# Mutating a minibinder against a YqaJ viral recombinase domain-containing protein

The target is a YqaJ viral recombinase domain-containing protein from Mesangiospermae.

Target sequence: MHCNFSTSTSTCASRSRSVCDLGRILQPNTTTINNLNYSAMTYGRVTPFRNLYHKAAAPVLSRKKYSGGVARTCFTATSSVTSLTAPLIHAPSSLILTAQLTPSSAPQRSEEWFALRRDKLTTSTFSTALGFWKGNRRSELWNEKVFPPGDEPMLAAGRTAMEWGVLNEAAAVERYKSITNHNVSSLGFAIHAEEQFKWLGASPDGLLGCCPGGGILEVKCPYNKGKPELGLPWSTVPFYYMPQVQGQMEIMDREWVDMYCWTPNGSTIFRVCRERGYWELIHGILREFWWENVVPAREALLLGREEDARAYKPASKHKQTGLAIVKSIKLAAEAKLVCRETAGHIEFTGDGHSMEG

Starting binder sequence: DDELDINLDFLDDAMELLREEIKRKAKNSSGNPKNPKIFEKLLRRLEDAFKTFYREYDSLKRSGDNNQDEFDKLLQEFVEKMFEIAEELKE

The two are predicted to dock like this:
């Protein structure tokens, strides 16, 4: 039971269950293939290393623990604090991700990097796992996490968008640094420090400062439907990136993210603050996806029972997908424009400057 | 690479929920002659916002251009209107 038992969200719920029902009644149909457009980096090129893909992600452990109490207790302040403190004893640098997950030990897009990501649900795929997209994207993600990839290449359109992002990410990071004078530490792949959450991973584009008070950098270089040279930076943050950046903040235990949108024609920096209530909602959906759809299917495959594994394929959306979308839209609207660059002119936001929205 | 590929079925469900709530409130407003007009205005506002959103959404889809920023603003404005109407029903 992952629904909220404090069913009174304000408007509809205070009139019975209207607002709460608003989220629950939102039973949108399927969503597909958005990851390729926005987080193609998780989709790297297909490589022939199936043996690395069969490492079991803790499938047995999760099924026992989530027989029913997940959404209401997983993220209590006491539980979270205790869990984060405990991993420091076993992995003293679990939060020093640059040193452990640097490109030198598991270079980005290496075979080891792909293997690490296959056994985890990564923040760049959260919107797909949540069911934000039309079609069968959620079930395609499930298929990628359950079945080892074949030798089939990625679609040309997805590869092209990913290549644009890869080509420009380093330059965009350097531009962000020049605009803000922030030090940016690079990292490879970060895993949640708590043992019970080690199925979650993130690849933020940088770390800003140190804890406490430090943030995260996430860079986006829009492909603009094959015309990236005509792209303009967003004037408001796309809501479908909220699962990614909120997940990054939870995994990295940081309170803010600078989302830097770079295009050849200008750029914007938006700051997003961590919202733990939002995380509680989406984590509940993600936990069901992983521990009720992915892990049992992997267990069935290990027993050679492919037809049983396919019975775990998730629906195209979750009953709370609509609520997650609505809350993402509200969070994106609350993101603060920090800086805009147009034609080489840089404008920092102040009292006399408003978001052009 | 279609940024308008968001699943919008949740909007249709939310619209039906709000329509039903407005109609429910209108039935229980006996004793105040102005109450029926208030709920009729709320329903008109809701339906007009819905028609406007989908008309503009269809226009964005037909243009073929990548209008992600305009789509995000359009969706945000409509969702905000839905919540404003829901808040007014609390009164």
């Amino acid at each position: 039971m992952h629904c909220n038992f404090s069913t009174s969200t304000s408007t509809c719920a205070s009139r019975s269950r209207s607002v709460c029902d608003l989220g629950r009644i939102l039973q949108p149909n399927t969503t597909t293939i958005n990851n390729l457009n926005y987080s193609a980096m998780t989709y790297g090129r297909v490589t022939p290393f199936r043996n690395l893909y069969h490492k079991a992600a803790a499938p047995v452990l999760s099924r026992k623990k989530y027989s029913g109490g997940v959404a209401r207790t997983c993220f209590t302040a006491t539980s979270s604090v205790t869990s984060l403190t405990a991993p420091l004893i076993h992995a003293p640098s679990s939060l020093i991700l640059t040193a452990q997950l640097t490109p030198s030990s598991a270079p980005q897009r290496s075979e080891e990097w792909f293997a690490l990501r296959r056994d985890k649900l990564t923040t760049s795929t959260f919107s797909t796992a949540l069911g934000f997209w039309k079609g069968n994207r959620r079930s395609e993600l499930w298929n990628e996490k359950v079945f080892p990839p074949g030798d089939e290449p990625m679609l040309a359109a997805g590869r092209t968008a990913m290549e644009w992002g890869v080509l420009n990410e380093a330059a965009a990071v350097e531009r962000y640094k020049s605009i803000t004078n922030h030090n940016v530490s690079s990292l490879g792949f970060a895993i949640h420090a708590e043992e019970q959450f080690k199925w979650l991973g993130a690849s933020p584009d940088g770390l800003l400062g140190c804890c406490p008070g430090g943030g995260i950098l996430e860079v986006k270089c829009p492909y603009n439907k094959g015309k990236p040279e005509l792209g303009l930076p967003w004037s408001t943050v796309p809501f479908y990136y909220m699962p990614q950046v909120q997940g990054q903040m939870e995994i990295m235990d940081r309170e803010w993210v600078d989302m830097y949108c770079w295009t050849p024609n200008g750029s914007t920096i938006f700051r997003v603050c961590r919202e733990r209530g939002y995380w509680e909602l989406i984590h509940g959906i993600l936990r069901e996806f992983w521990w009720e759809n992915v892990v049992p299917a992997r267990e069935a495959l290990l027993l050679g029972r492919e037809e049983d594994a396919r019975a775990y394929k998730p629906a195209s959306k979750h009953k709370q997908t609509g609520l997650a979308i609505v809350k993402s839209i509200k969070l994106a609207a609350e993101a603060k424009l920090v800086c805009r660059e147009t034609a080489g002119h840089i404008e920092f936001t102040g009292d006399g400057h408003s978001m052009e929205g | 690479d279609d940024e308008l590929d968001i699943n919008l079925d949740f909007l249709d469900d939310a619209m039906e929920l709000l329509r039903e709530e407005i109609k429910r409130k209108a039935k229980n407003s006996s004793g105040n002659p102005k109450n029926p007009k208030i709920f009729e205005k709320l329903l008109r506002r809701l339906e007009d916002a819905f028609k406007t959103f989908y008309r503009e959404y269809d226009s964005l889809k037909r243009s073929g251009d990548n209008n992600q920023d305009e789509f995000d603003k359009l969706l945000q404005e409509f969702v905000e209107k839905m919540f404003e109407i829901a808040e007014e029903l609390k009164e």

All structures and outcomes here are a model's predictions, unverified by measurement.

## Design 1

What is the binding outcome of Ile6Val, compared with the starting binder as reference?

Prediction: Essentially unchanged binding, so the reference stays. The binder shifts, but either side chain at this loop position rests against target Trp133 and Phe239. Isoleucine's extra carbon appears dispensable.

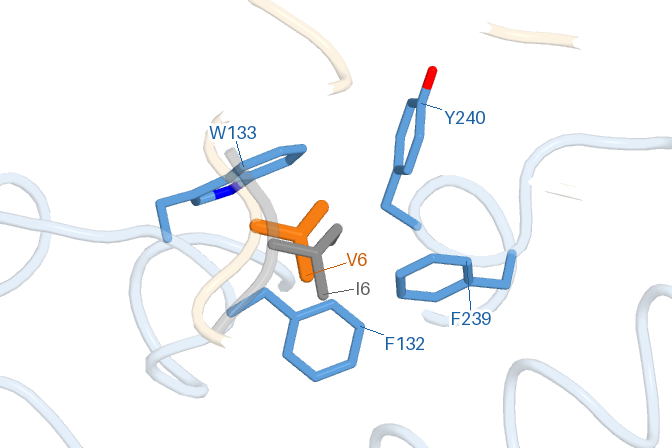
Ile6Val near target Trp133 and Phe239, with the old side chain gray, the new one orange and target residues blue. Here and below, any dashes link polar atoms that lie close in one sampled model; the text counts only contacts that most of the models share.

## Design 2

How does Leu8Glu + Lys25Arg compare with the reference?

Prediction: It probably matches the reference, which is kept. In helix 1, Glu8 makes a salt bridge to target Lys134 where leucine had no lasting contact, and position 25 no longer sits near the like-charged target Arg15. Binder Asn66 loses its hydrogen bond to target Asn224, perhaps offsetting these gains.

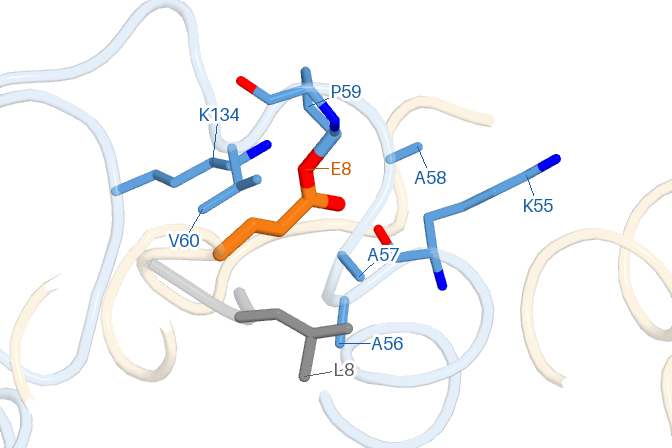
Leu8Glu near target Lys134, with the old binder overlaid on the new pose.

## Design 3

Statement: Asp2Ser + Ile6Val + Asp72Gln would impair recognition of the target. True?

Prediction: Not true; modelled recognition improves, and this becomes the reference. In helix 3, Asp72 only grazed the target. The longer, neutral Gln72 hydrogen-bonds to the backbone of target Val237 and Phe239 and lies against Pro238. Ser2 makes only glancing contact, and Val6 keeps its partners. Since Ile6Val alone was neutral, Gln72 is the likeliest contributor, though it is not isolated.

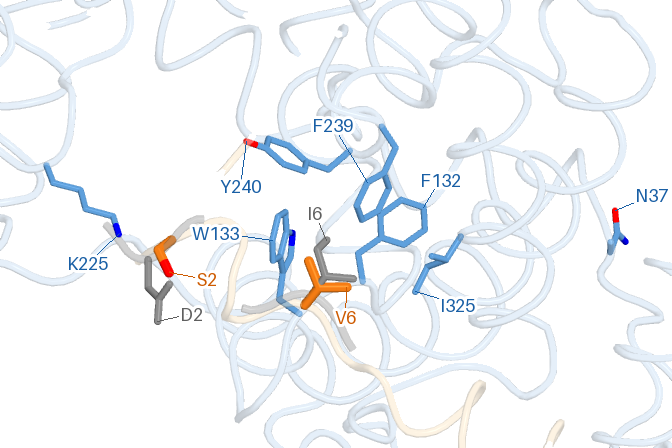
Ile6Val and Asp2Ser near target Trp133, Lys225 and Phe239.

## Design 4

Is the binder worse than the reference after Val6Ile + Asp13Ala + Gln68Asp?

Prediction: No, it is expected to bind about the same, and the reference stands. Ile6 adds contact with target Tyr240, while Asp68 trades packing on target Pro238 for a hydrogen bond to Tyr240. Ala13 gives up a salt bridge to target Lys317 and touches Arg15 and Val19 instead. Gains and losses may cancel.

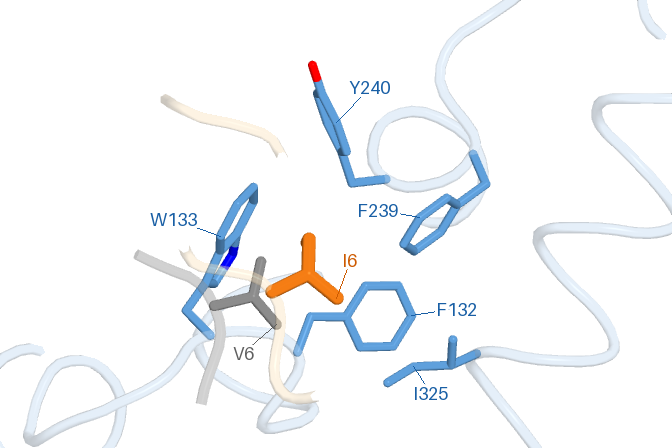
Val6Ile near target Trp133, Phe239 and Tyr240.

## Design 5

Should I prioritize Tyr57Glu + Gln72Trp when choosing binders to make?

Prediction: No; computed binding falls sharply, so the reference stays. Helix 2 loses the hydrogen bond from Tyr57 to target Lys134. Trp72 lies against target Pro238, Phe239 and Tyr240 but lacks glutamine's backbone hydrogen bonds. Added bulk seems a poor substitute for these polar contacts, although either mutation could be responsible.

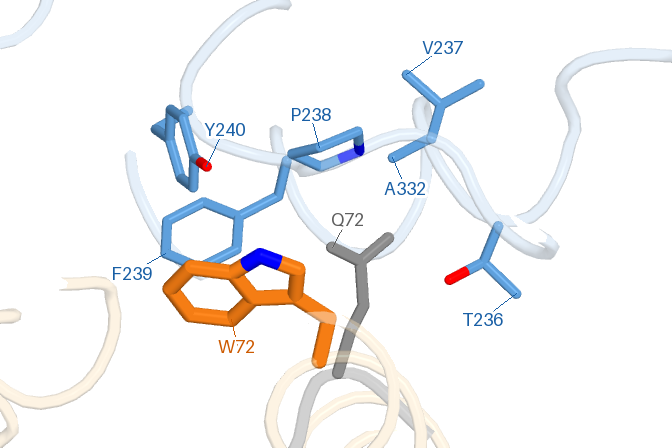
Gln72Trp near target Pro238, Phe239 and Tyr240.

## Design 6

Does Asn7Arg + Leu18Ser + Asp69Leu leave binding better or worse than the reference?

Prediction: Much worse, and the mutations are dropped. No reliable bound arrangement emerges, so only the old contacts offer clues. Asn7 paired backbone to backbone with target Phe132 and touched Trp133, Leu18 met target Leu22, and Asp69 hydrogen-bonded to target Ser235. Leucine's side chain cannot make such bonds, and serine offers little hydrophobic surface, but the cause is unresolved.

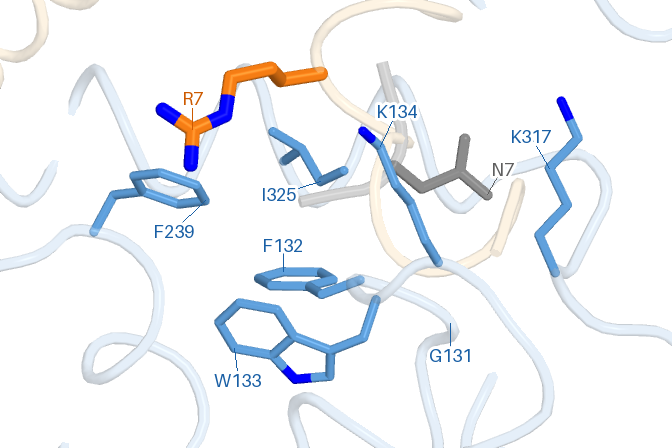
Asn7Arg overlaid on the earlier design's pose, near target Phe132, Trp133 and Lys134.

## Design 7

Characterise the binding outcome of Phe71Ser + Val79Ala + Glu87Val.

Prediction: Severely impaired binding in the model; the reference is retained. In helix 3, Ala79 loses valine's contact with target Val326, and Ser71 loses phenylalanine's faint touch on target Phe239. Position 87 has no lasting contact either way. These losses look small for so large a drop, so removing Phe71 may also disturb the binder's own core.

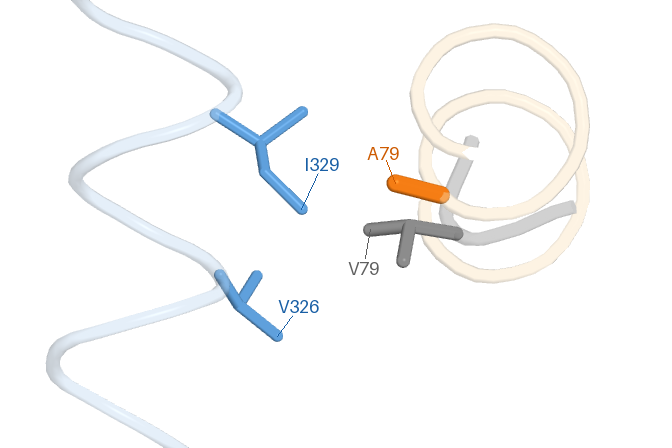
Val79Ala near target Val326 and Ile329.

## Design 8

Evaluate Asp69Glu + Phe83Glu against the reference.

Prediction: It probably outperforms the reference, and replaces it. Glu69 stays against target Trp234 and Ser235, giving up a bond to the serine side chain but hydrogen-bonding to the backbone of both Ser235 and Thr236. Position 83 exchanges packing on target Val326 for a salt bridge with Lys330. Longer reach and complementary charge could each help.

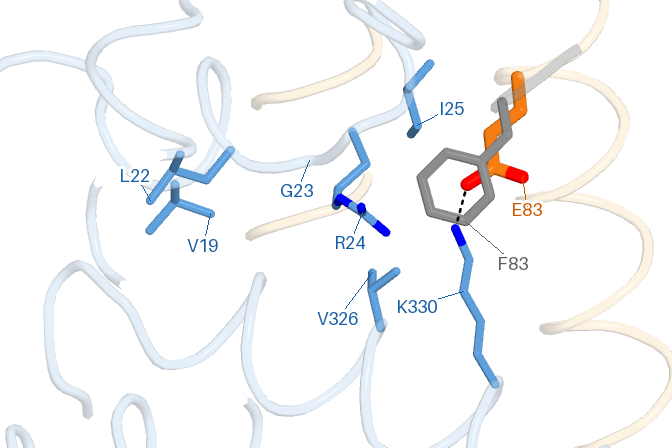
Phe83Glu near target Leu22, Val326 and Lys330.

## Design 9

Statement: Phe10Ala would impair recognition of the target. True?

Prediction: Not true; computed recognition improves, giving a new reference. Phe10 in helix 1 lay against target Gly322, Ile325 and Val326, whereas Ala10 touches Thr321. The binder shifts, bringing its Leu11 onto target Ile325 and its Ala14 onto Gly322. The ring may have kept this helix from settling against the target despite making contacts itself.

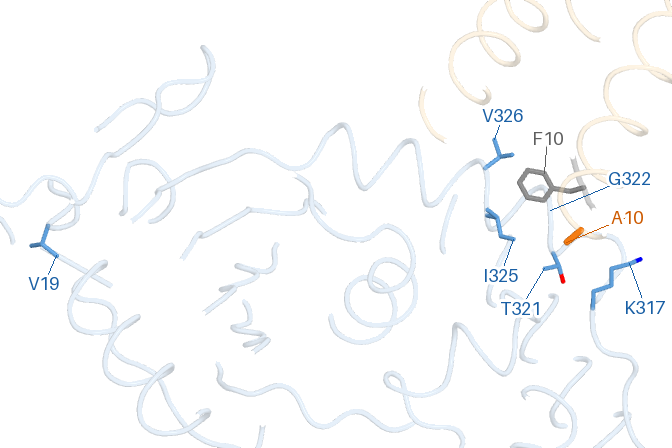
Phe10Ala near target Thr321, Gly322, Ile325 and Val326.

## Design 10

Is the binder worse than the reference after Val6Tyr?

Prediction: Yes, it is expected to bind worse, so Val6 stays. Valine nestled against target Trp133 and Phe239, but tyrosine only brushes Phe239 and the binder adopts a different pose. A site that accepts valine or isoleucine appears unsuited to a large aromatic ring.

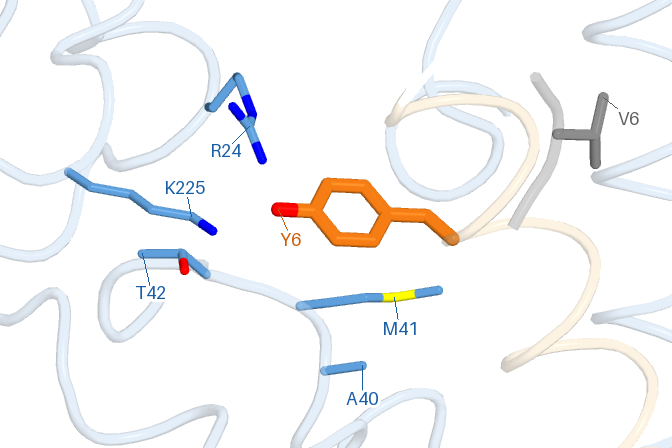
Val6Tyr with the old binder overlaid on the new pose, near target Arg24, Met41 and Lys225.

## Design 11

Should I prioritize Val6Ile + Ser30Ala + Asn66Asp?

Prediction: No particular reason; modelled binding is about level, and the reference remains. Ile6 again meets target Trp133 and Phe239, and position 30 stays clear of the target. In the loop before helix 3, Asp66 rests against target Lys225 without the backbone hydrogen bond Asn66 made, at little apparent cost.

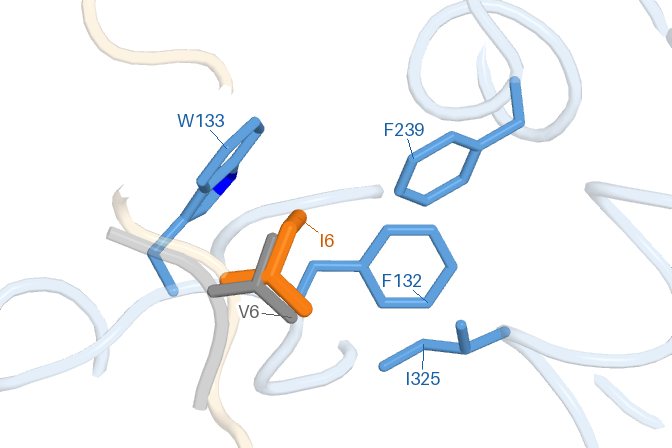
Val6Ile near target Phe132, Trp133, Phe239 and Ile325.

## Design 12

Does Asp1Gln + Glu21Gln leave binding better or worse than the reference?

Prediction: Neither; computed binding looks about equal, so neither mutation is kept. Neither acid held a lasting target contact, which may explain why their charges are not missed. Gln1 now touches target Arg137, while Gln21 gains no partner.

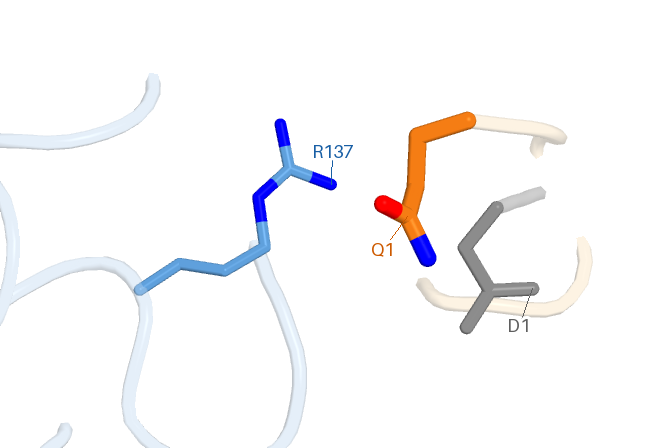
Asp1Gln near target Arg137, with the old binder overlaid on the new pose.

## Design 13

What is the binding outcome of Asp9Tyr + Gln68Glu + Gln72Glu?

Prediction: Impaired binding is expected, and the reference holds. Tyr9 touches target Lys317 as aspartate did, and Glu68 swaps a hydrogen bond to target Tyr240 for a salt bridge with Lys225. Glu72 loses the backbone bonds to target Val237 and Phe239. This is a plausible cause: glutamine's amide can both donate and accept hydrogen bonds, while a carboxylate only accepts.

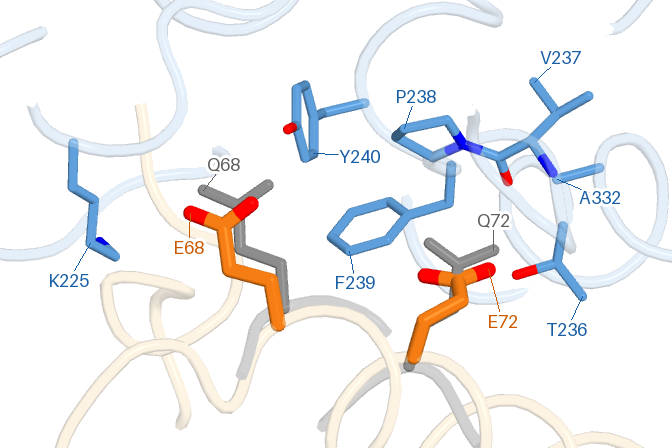
Gln72Glu and Gln68Glu near target Lys225, Val237, Phe239 and Tyr240.

## Design 14

How does Glu3Pro + Gln68Asp + Gln76Leu compare with the reference?

Prediction: It probably outperforms the reference, and all three mutations are kept. Glu3 only skimmed target Trp133 and Tyr240, whereas Pro3 sits against Phe239 and Tyr240. Binder Asp1 gains a salt bridge to target Arg137, though Val6 leaves Trp133. Asp68 trades the Tyr240 hydrogen bond for a salt bridge with target Lys225. Leu76 keeps glutamine's partners, target Ile329 and Ala333, and may suit their nonpolar surface better. No single mutation can be credited.

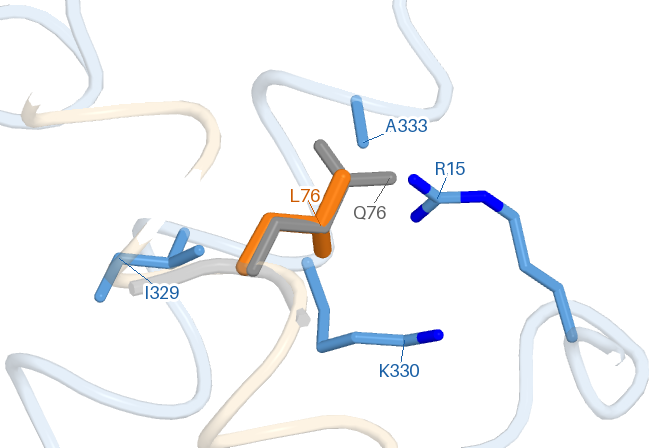
Gln76Leu near target Ile329 and Ala333, with the old binder overlaid on the new pose.

## What this target wants

Design 14 is the best overall, with a confidently modelled interface and far better predicted binding than the start. It carries Asp2Ser + Glu3Pro + Ile6Val + Phe10Ala + Gln68Asp + Asp69Glu + Asp72Gln + Gln76Leu + Phe83Glu.

Final binder sequence: DSPLDVNLDALDDAMELLREEIKRKAKNSSGNPKNPKIFEKLLRRLEDAFKTFYREYDSLKRSGDNNDEEFQKLLLEFVEKMEEIAEELKE

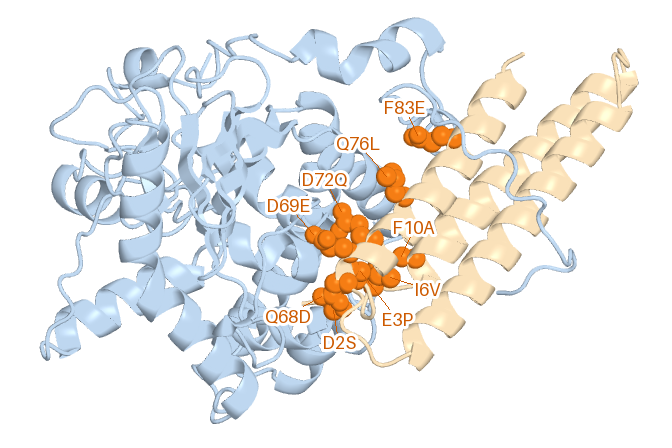
The final complex, with the target pale blue, the binder pale orange and side chains that differ from the start as orange spheres.

In the binder's first loop, the predictions favor compact nonpolar side chains against target Phe239: proline at 3 and valine or isoleucine at 6. Binder Asp5 and Asn7 pair with the backbone of target Lys134 and Phe132. In helix 1, they favor alanine at 10, apparently letting Leu11 and Ala14 reach target Ile325 and Gly322.

In helix 3, they favor Glu69 and Gln72 hydrogen-bonding to the target's backbone between Ser235 and Phe239, with hydrophobic Leu75, Leu76 and Val79 covering target Ile329. Acids at binder positions 1, 13, 68 and 83 pair with target Arg137, Lys317, Lys225 and Lys330, respectively.

The predictions disfavor tyrosine at 6 and phenylalanine at 10. Less certainly, because these mutations came in groups, they warn against replacing Gln72 with tryptophan or glutamate, putting leucine at 69, or shrinking the binder's hydrophobic residues at 18, 71 and 79.